# Mutating a nanobody against an AlpA family phage regulatory protein

The starting design was a 124-residue nanobody (VHH) modelled against an AlpA family phage regulatory protein from Endozoicomonas. All structures and binding outcomes here were computed, and none was measured.

Target sequence (possibly one domain of the protein): MNTEKQLWSIKRIADFLDLSVNYTRNVIVKQANFPEPRFSIIEVNGKKQKSKPRWIDTEISEWVSQEYCSQSEMEERQPAKRGRKRKVSDKLRI

Starting nanobody: QVQLVESGGSLVQPGGSLRLSCAASGRTSTLLVMGWFRQAPGKEREFVAAIVLKFGETNYADSAKGRFTLSRDNTKNTVYLQMNSLKPDDTAVYYCAALRFPARGGPLVKKYYWGQGTQVTVSS

Here is the predicted structure of the unmutated complex.
């Protein structure tokens, strides 16, 4: 099962999310849990510089899935029940 | 703005199969993910399965992996949860849920739309 990972530009991410390029650049990719971009060193007219940022597509898909299933729905349950787990003593049932 | 309508919940015997449907209507072009959560009596609502609509990638909770399959009809805004090898522990109200990111400026905000739920009961 060889699935080649693709590197996506901001524009490709924006299309994927159905958001504007500006919002994607300024908000989405800056989320703390958003995948890190990749850069390479390229030569343009004899000068070395960083390429534009790119993201691995499968990492973005996983990020969206995590945003769907995590956060307040699941996290609220855990914080709200912290005392119950501790009160039953750390070796007892919850 | 977006409405989700579930169907397909029923009473089935252990080992049986059931297919749930969720149809989305309204302004659906901004939806990113559709999927299913479930809630058994006395338990917290838990994630079951999700499909990233434009990418087509699926993700499953451990309890569903290998037994449930989430799919989408590309010509309709409908997703299906095929549930096989059902067990009494699968008894729950199953909720369809869809996620979008509203593009309003400022920090990222998630918006979920929820269906009304459909009862699945697995019993001898």
């Amino acid at each position: 099962m060889n699935t080649e990972k693709q590197l996506w530009s901001i524009k490709r991410i924006a299309d994927f999310l159905d958001l504007s390029v500006n919002y994607t650049r300024n908000v989405i990719v800056k989320q703390a849990n958003f995948p890190e971009p990749r850069f390479s060193i390229i030569e343009v007219n004899g000068k070395k510089q960083k390429s534009k940022p790119r993201w691995i597509d499968t990492e973005i898909s996983e990020w969206v899935s995590q945003e769907y299933c995590s956060q307040s729905e699941m996290e609220e349950r855990q914080p709200a029940k912290r005392g119950r787990k501790r009160k039953v003593s750390d070796k007892l049932r919850i | 703005q977006v409405q989700l309508v579930e169907s397909g919940g029923s009473l089935v015997q252990p080992g049986g199969s059931l297919r749930l449907s969720c149809a989305a209507s309204g302004r659906t072009s901004t939806l990113l993910v559709m999927g299913w959560f479930r809630q058994a009596p006395g338990k917290e609502r838990e994630f079951v399965a999700a499909i990233v609509l434009k990418f087509g990638e699926t993700n499953y909770a451990d309890s569903a992996k290998g037994r449930f399959t989430l799919s989408r009809d590309n010509t309709k805004n409908t997703v299906y949860l095929q549930m096989n090898s059902l067990k009494p522990d699968d008894t729950a109200v199953y909720y369809c849920a869809a996620l979008r990111f509203p593009a309003r400026g400022g920090p990222l905000v998630k918006k979920y739309y929820w269906g009304q739920g459909t009862q699945v009961t697995v019993s001898s």

Numbering runs sequentially along each chain and follows no antibody scheme.

The nanobody sat around the target's helical Y68, enclosing it with V33, F37, F47, A50, A97, L99 and Y112, while the backbones of G35 and A97 hydrogen-bonded to it. CDR2 lay against the target's W8, F16, S61 and V64. CDR3 reached across the target's L19, Y23, I28 and W63, and its K110 formed a salt bridge with target E67.

A script chose the mutations, and each trial was built on and compared with the current lead, initially this design. Mutations always refer to the nanobody.

## Trial 1: Y112F

Y112 in CDR3 rested against target Y68 and hydrogen-bonded to the backbone of E67 and Y68. Following Y112F, the nanobody was predicted to bind more tightly, and this became the current lead.

F112 kept the Y68 contact without the hydrogen bonds, while nanobody V52 traded target F16 for S65. A partly buried hydroxyl has to repay the cost of shedding water, and this one may not have done so.

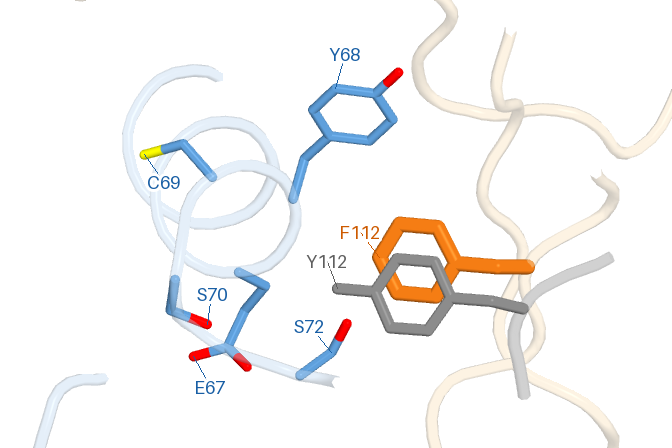
Y112F near target E67, Y68 and C69, with the old side chain in gray, the new one in orange and target residues in blue. Each close-up shows one of several predicted models, with close polar atoms joined by dashes; the description keeps to bonds found in a majority of the models.

## Trial 2: L108G

L108 in CDR3 lay against target I28, Q31 and W63, with a backbone hydrogen bond to Y23. Predicted affinity after L108G decreased relative to the current lead, so the mutation was dropped.

G108 made no lasting contact, the nanobody repositioned, and its G106 and L99 lost touch with target Y23 and E67, respectively. Glycine probably left a largely hydrophobic patch uncovered and made the loop floppier.

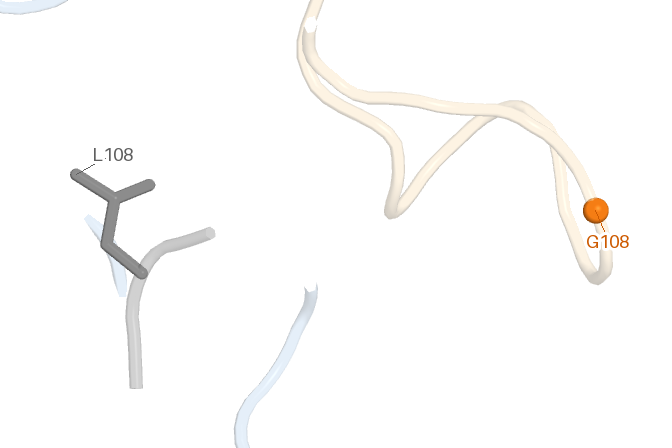
L108G, with the old binder overlaid on the new pose and no target residue close enough to draw.

## Trial 3: L99T+F101Y

In CDR3, L99 touched target E67 and Y68, and F101 touched L17, L19, W63 and E67. The predicted consequence of L99T+F101Y for complex formation was a large loss, and the pair was discarded.

No reliable binding arrangement emerged. Both mutations introduced hydroxyls into mostly nonpolar surroundings, a plausible cause, though their effects could not be separated.

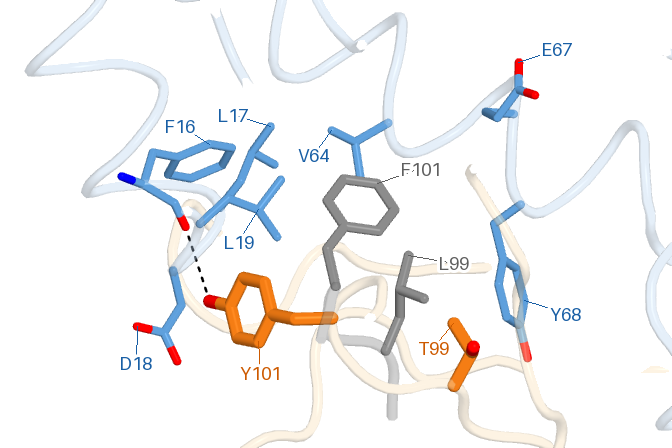
L99T+F101Y among target L17, L19, V64, E67 and Y68.

## Trial 4: T30L

T30 in CDR1 only grazed target D18. T30L left the modelled hold on the target much looser than the current lead's, and it was not kept.

L30 pressed against D18 and nanobody L108 gained target Y23, but V52, L99 and P107 lost their contacts with target V64, E67 and Y23, respectively. Leucine is a poor partner for a carboxylate, and its bulk may have disturbed the fit farther away.

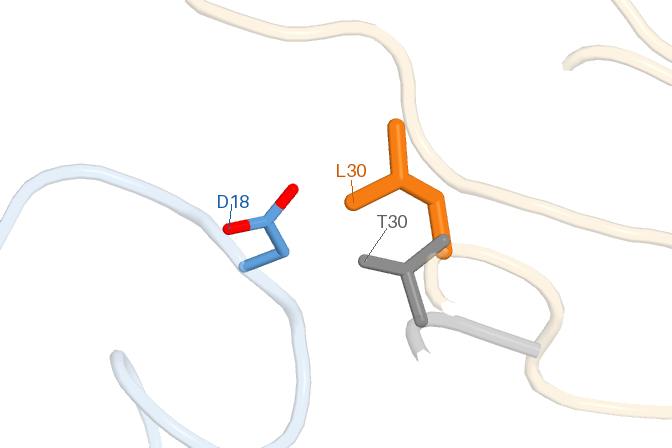
T30L beside target D18.

## Trial 5: T30S+L108F

This trial paired T30, at the fringe of target D18, with L108, which covered I28, Q31 and W63. With T30S+L108F, the nanobody was expected to bind more tightly, and both mutations entered the current lead.

S30 settled against D18, F108 kept the leucine's partners, and nanobody K54 gained hydrogen bonds to the backbone of target D15 and F16. A small polar residue may suit the aspartate, and a ring may cover the W63 patch more fully, but neither mutation was tested alone.

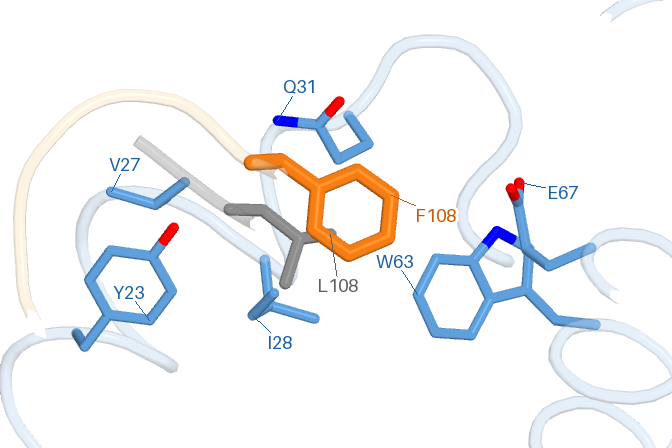
L108F among target Y23, V27, I28, Q31, W63 and E67.

## Trial 6: G106K

G106 in CDR3 hydrogen-bonded to target Y23 through its backbone. Against the current lead, computed affinity fell with G106K, which was rejected.

K106 leaned on target V27, but neither it nor nanobody P107 retained a backbone bond to Y23. Glycine allows backbone angles that other residues resist, so the lysine may have reshaped this turn.

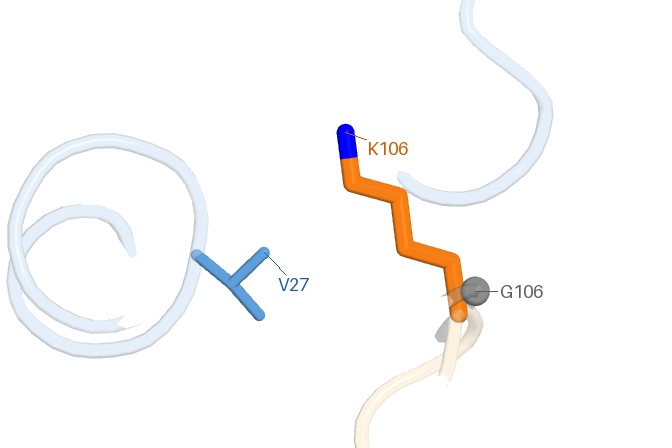
G106K near target V27, with the old binder overlaid on the new pose.

## Trial 7: K54H+F112N

K54 in CDR2 lay along target F16 and hydrogen-bonded to the backbone of D15 and F16, while F112 touched Y68 and E73. For predicted complex formation, K54H+F112N made little difference, so the current lead stood.

H54 contacted target W8 and F16 and hydrogen-bonded to R12. N112 gave up Y68 for a hydrogen bond to target Q71. Both positions may be tolerant, or a gain at one may have masked a loss at the other.

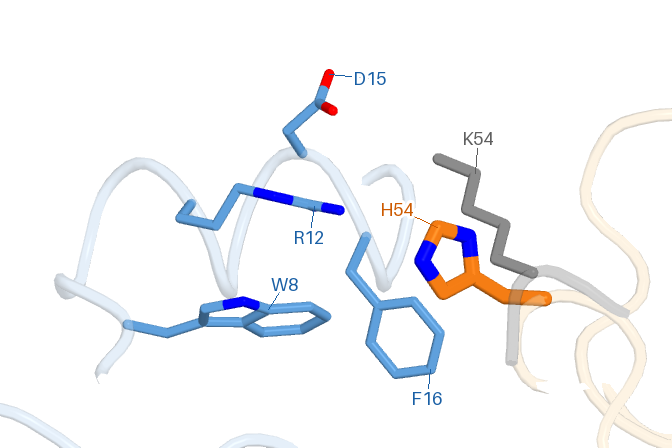
K54H beside target W8, R12, D15 and F16.

## Trial 8: L32Y+P102K

L32 in CDR1 rested on target L17, whereas P102 in CDR3 had no consistent partner. L32Y+P102K left the predicted grip far weaker, and neither mutation was carried forward.

The complex could not be modelled with confidence. Tyrosine may have been too large for the space beside L17, or losing proline may have loosened the loop next to nanobody F101.

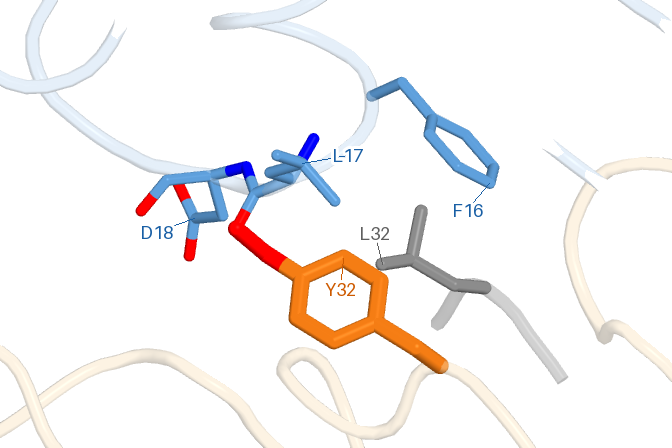
L32Y near target F16, L17 and D18.

## Trial 9: K111Q

K111 in CDR3 made no persistent contact with the target. Following K111Q, the nanobody was predicted to bind about as tightly as the current lead, which stayed in place.

Q111 was similarly unengaged, although the nanobody's placement changed. Unlike its salt-bridging neighbour K110, this lysine appeared to contribute little.

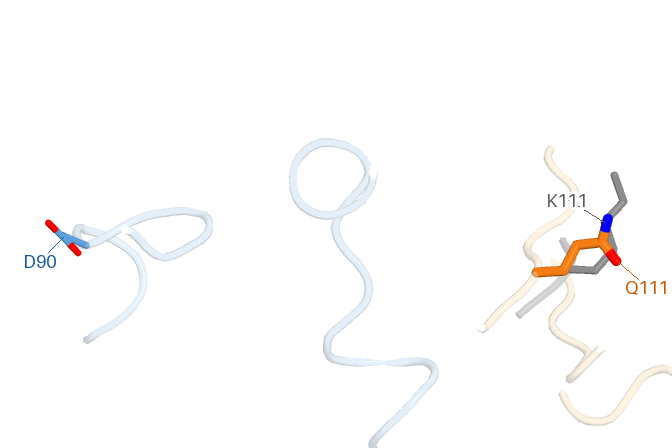
K111Q with target D90.

## Trial 10: V52S+F101I

V52 in CDR2 touched target F16 and S65, and F101 sat against L17, L19 and W63. Modelled affinity dropped sharply from the current lead's with V52S+F101I, and the pair was set aside.

There was no trustworthy docked structure to inspect. Both mutations shrank hydrophobic side chains, so lost nonpolar contact was a reasonable suspect. F101 had also changed in trial 3, but always alongside another mutation, leaving its own importance unproven.

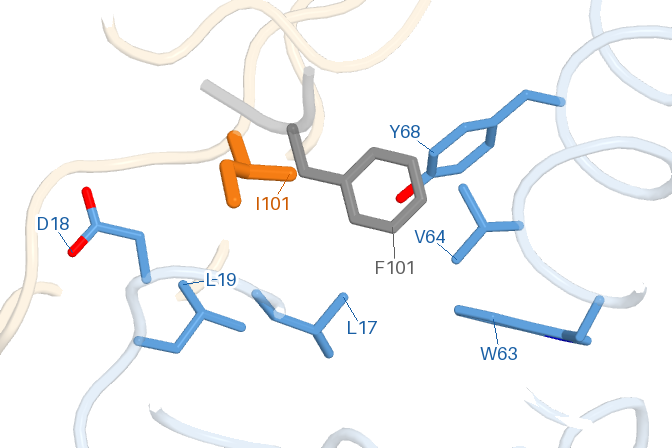
F101I among target L17, L19, W63, V64 and Y68.

## Trial 11: V33A

V33 in CDR1 contacted target V64 and Y68. The computed effect of V33A on complex formation was negligible, and valine was retained.

A33 still reached Y68 but not V64. The nanobody moved, and its A97 no longer nestled against Y68. Apparently this edge of the pocket could tolerate a smaller side chain.

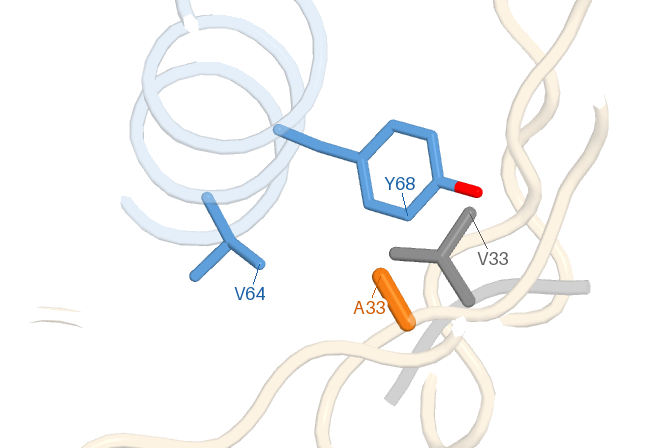
V33A beside target V64 and Y68.

## Trial 12: K54E+E57T

In CDR2, K54 touched target F16 and bonded to the D15 and F16 backbone. Nanobody E57 hydrogen-bonded to target S61 but sat near the like-charged E62. K54E+E57T left the predicted hold tighter, and this design became the current lead.

E54 exchanged the backbone bonds for a salt bridge with target R12 and stayed against F16, which nanobody L32 now reached too. T57 kept the S61 bond without a charge to repel E62. Better charge matching was the likely reason, though the credit belonged to the pair.

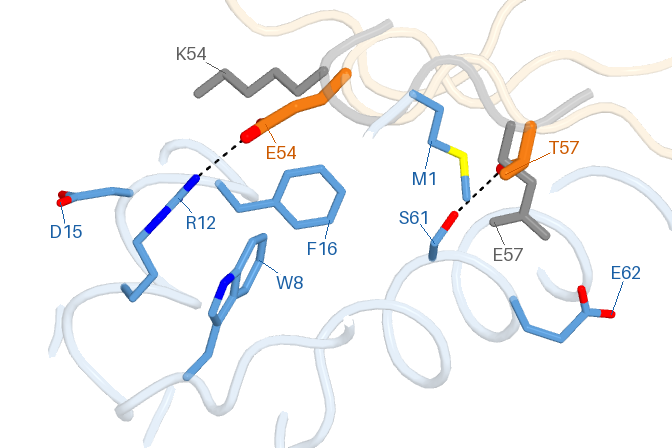
K54E+E57T near target W8, R12, F16, S61 and E62.

## Trial 13: A98F+L99A

A98 in CDR3 only brushed target Y68, while L99 lay against E67 and Y68. With A98F+L99A, the nanobody was predicted to bind far less tightly, so the current lead was unchanged.

F98 still hardly reached Y68, and A99 lost E67. The nanobody reseated, gaining some contacts but losing A97's packing against target Y68 and the hydrogen bonds from N59 and G106 to target S65 and Y23. The ring may have crowded the loop's base without replacing the surface that leucine had supplied.

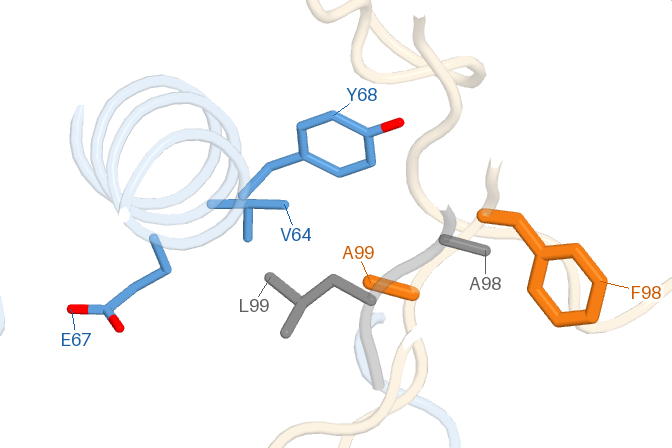
A98F+L99A near target V64, E67 and Y68.

## Trial 14: A50V

A50 in CDR2 sat directly against target Y68. Expected affinity after A50V decreased greatly compared with the current lead, and alanine stayed.

V50 still touched Y68, but the nanobody changed position. Despite a few new contacts, its A97 lost packing against Y68, and V52 and F101 both lost target V64. The pocket probably had no room for two extra methyl groups.

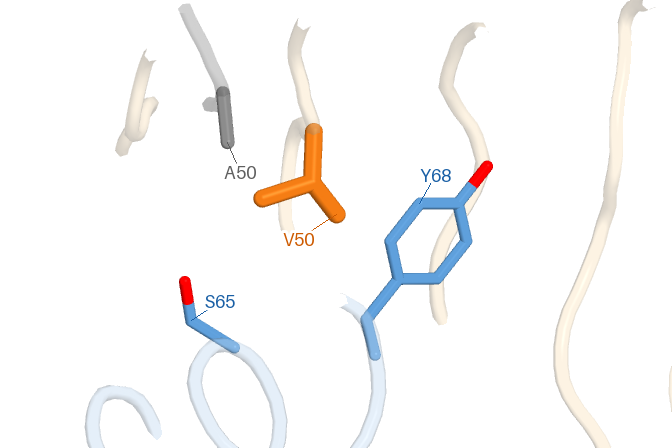
A50V beside target S65 and Y68.

## Trial 15: P107N

P107 in CDR3 formed a backbone hydrogen bond with target Y23. P107N brought no clear gain or loss in predicted complex formation and was not adopted.

N107 preserved that bond. Nanobody G106 lost its own bond to Y23, F101 lost target L19, and F108 gained target E67. A contact made through the backbone plausibly left the side chain free to vary.

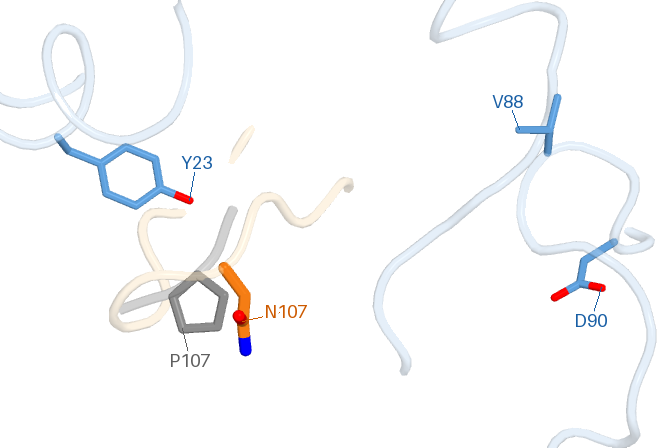
P107N with target Y23, V88 and D90.

## Trial 16: P107R+V109I

P107 held target Y23 through its backbone, and V109, also in CDR3, only skimmed that residue. P107R+V109I left the modelled hold about as it was, and the current lead remained.

R107 kept the backbone bond, and I109 made glancing contact with target Y23, M74 and E75. The nanobody's placement altered, with the same contact changes at F101, G106 and F108 as in trial 15. Neither side chain seemed central to the interface.

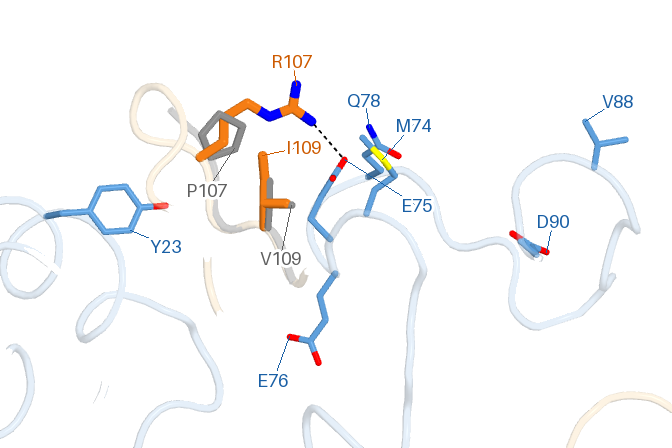
P107R+V109I near target Y23, M74, E75 and E76.

## The final design and what the target wants

The best design came from trial 12 and carried T30S+K54E+E57T+L108F+Y112F. It was predicted to bind far more tightly than the starting nanobody, with a confidently modelled interface.

Final nanobody: QVQLVESGGSLVQPGGSLRLSCAASGRTSSLLVMGWFRQAPGKEREFVAAIVLEFGTTNYADSAKGRFTLSRDNTKNTVYLQMNSLKPDDTAVYYCAALRFPARGGPFVKKFYWGQGTQVTVSS

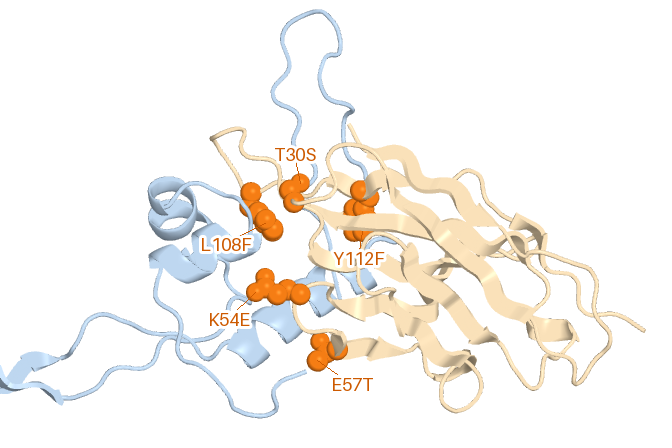
The whole final complex, with the target in pale blue, the nanobody in pale orange and side chains that differ from the start as orange spheres.

The predictions favored a snug, largely nonpolar pocket around target Y68, built from nanobody V33, F37, F47, A50, A97, L99 and F112. Position 50 needed to stay small, position 33 accepted valine or alanine, and phenylalanine outperformed tyrosine at 112.

Around that pocket, they favored hydrophobic cover: nanobody L32 on target F16 and L17, V52 on V64, F55 on W8 and F16, F101 on L17, L19 and W63, and a large side chain at 108 on I28 and W63. F55 was never varied, and the evidence for 32, 52, 99 and 101 came only from paired mutations.

At the rim, the favored design matched the target's charges, with nanobody E54 opposite R12, neutral T57 near S61 and E62, small polar S30 beside D18, and the unchanged K110 on E67. Glycine was preferred at 106, next to target Y23, while 107 and 111 tolerated the substitutions tried.

The predictions argued against extra bulk at 50, leucine at 30, lysine at 106 and removing the side chain at 108. More tentatively, they disfavored shrinking the hydrophobic residues at 52, 99 and 101 or making them polar.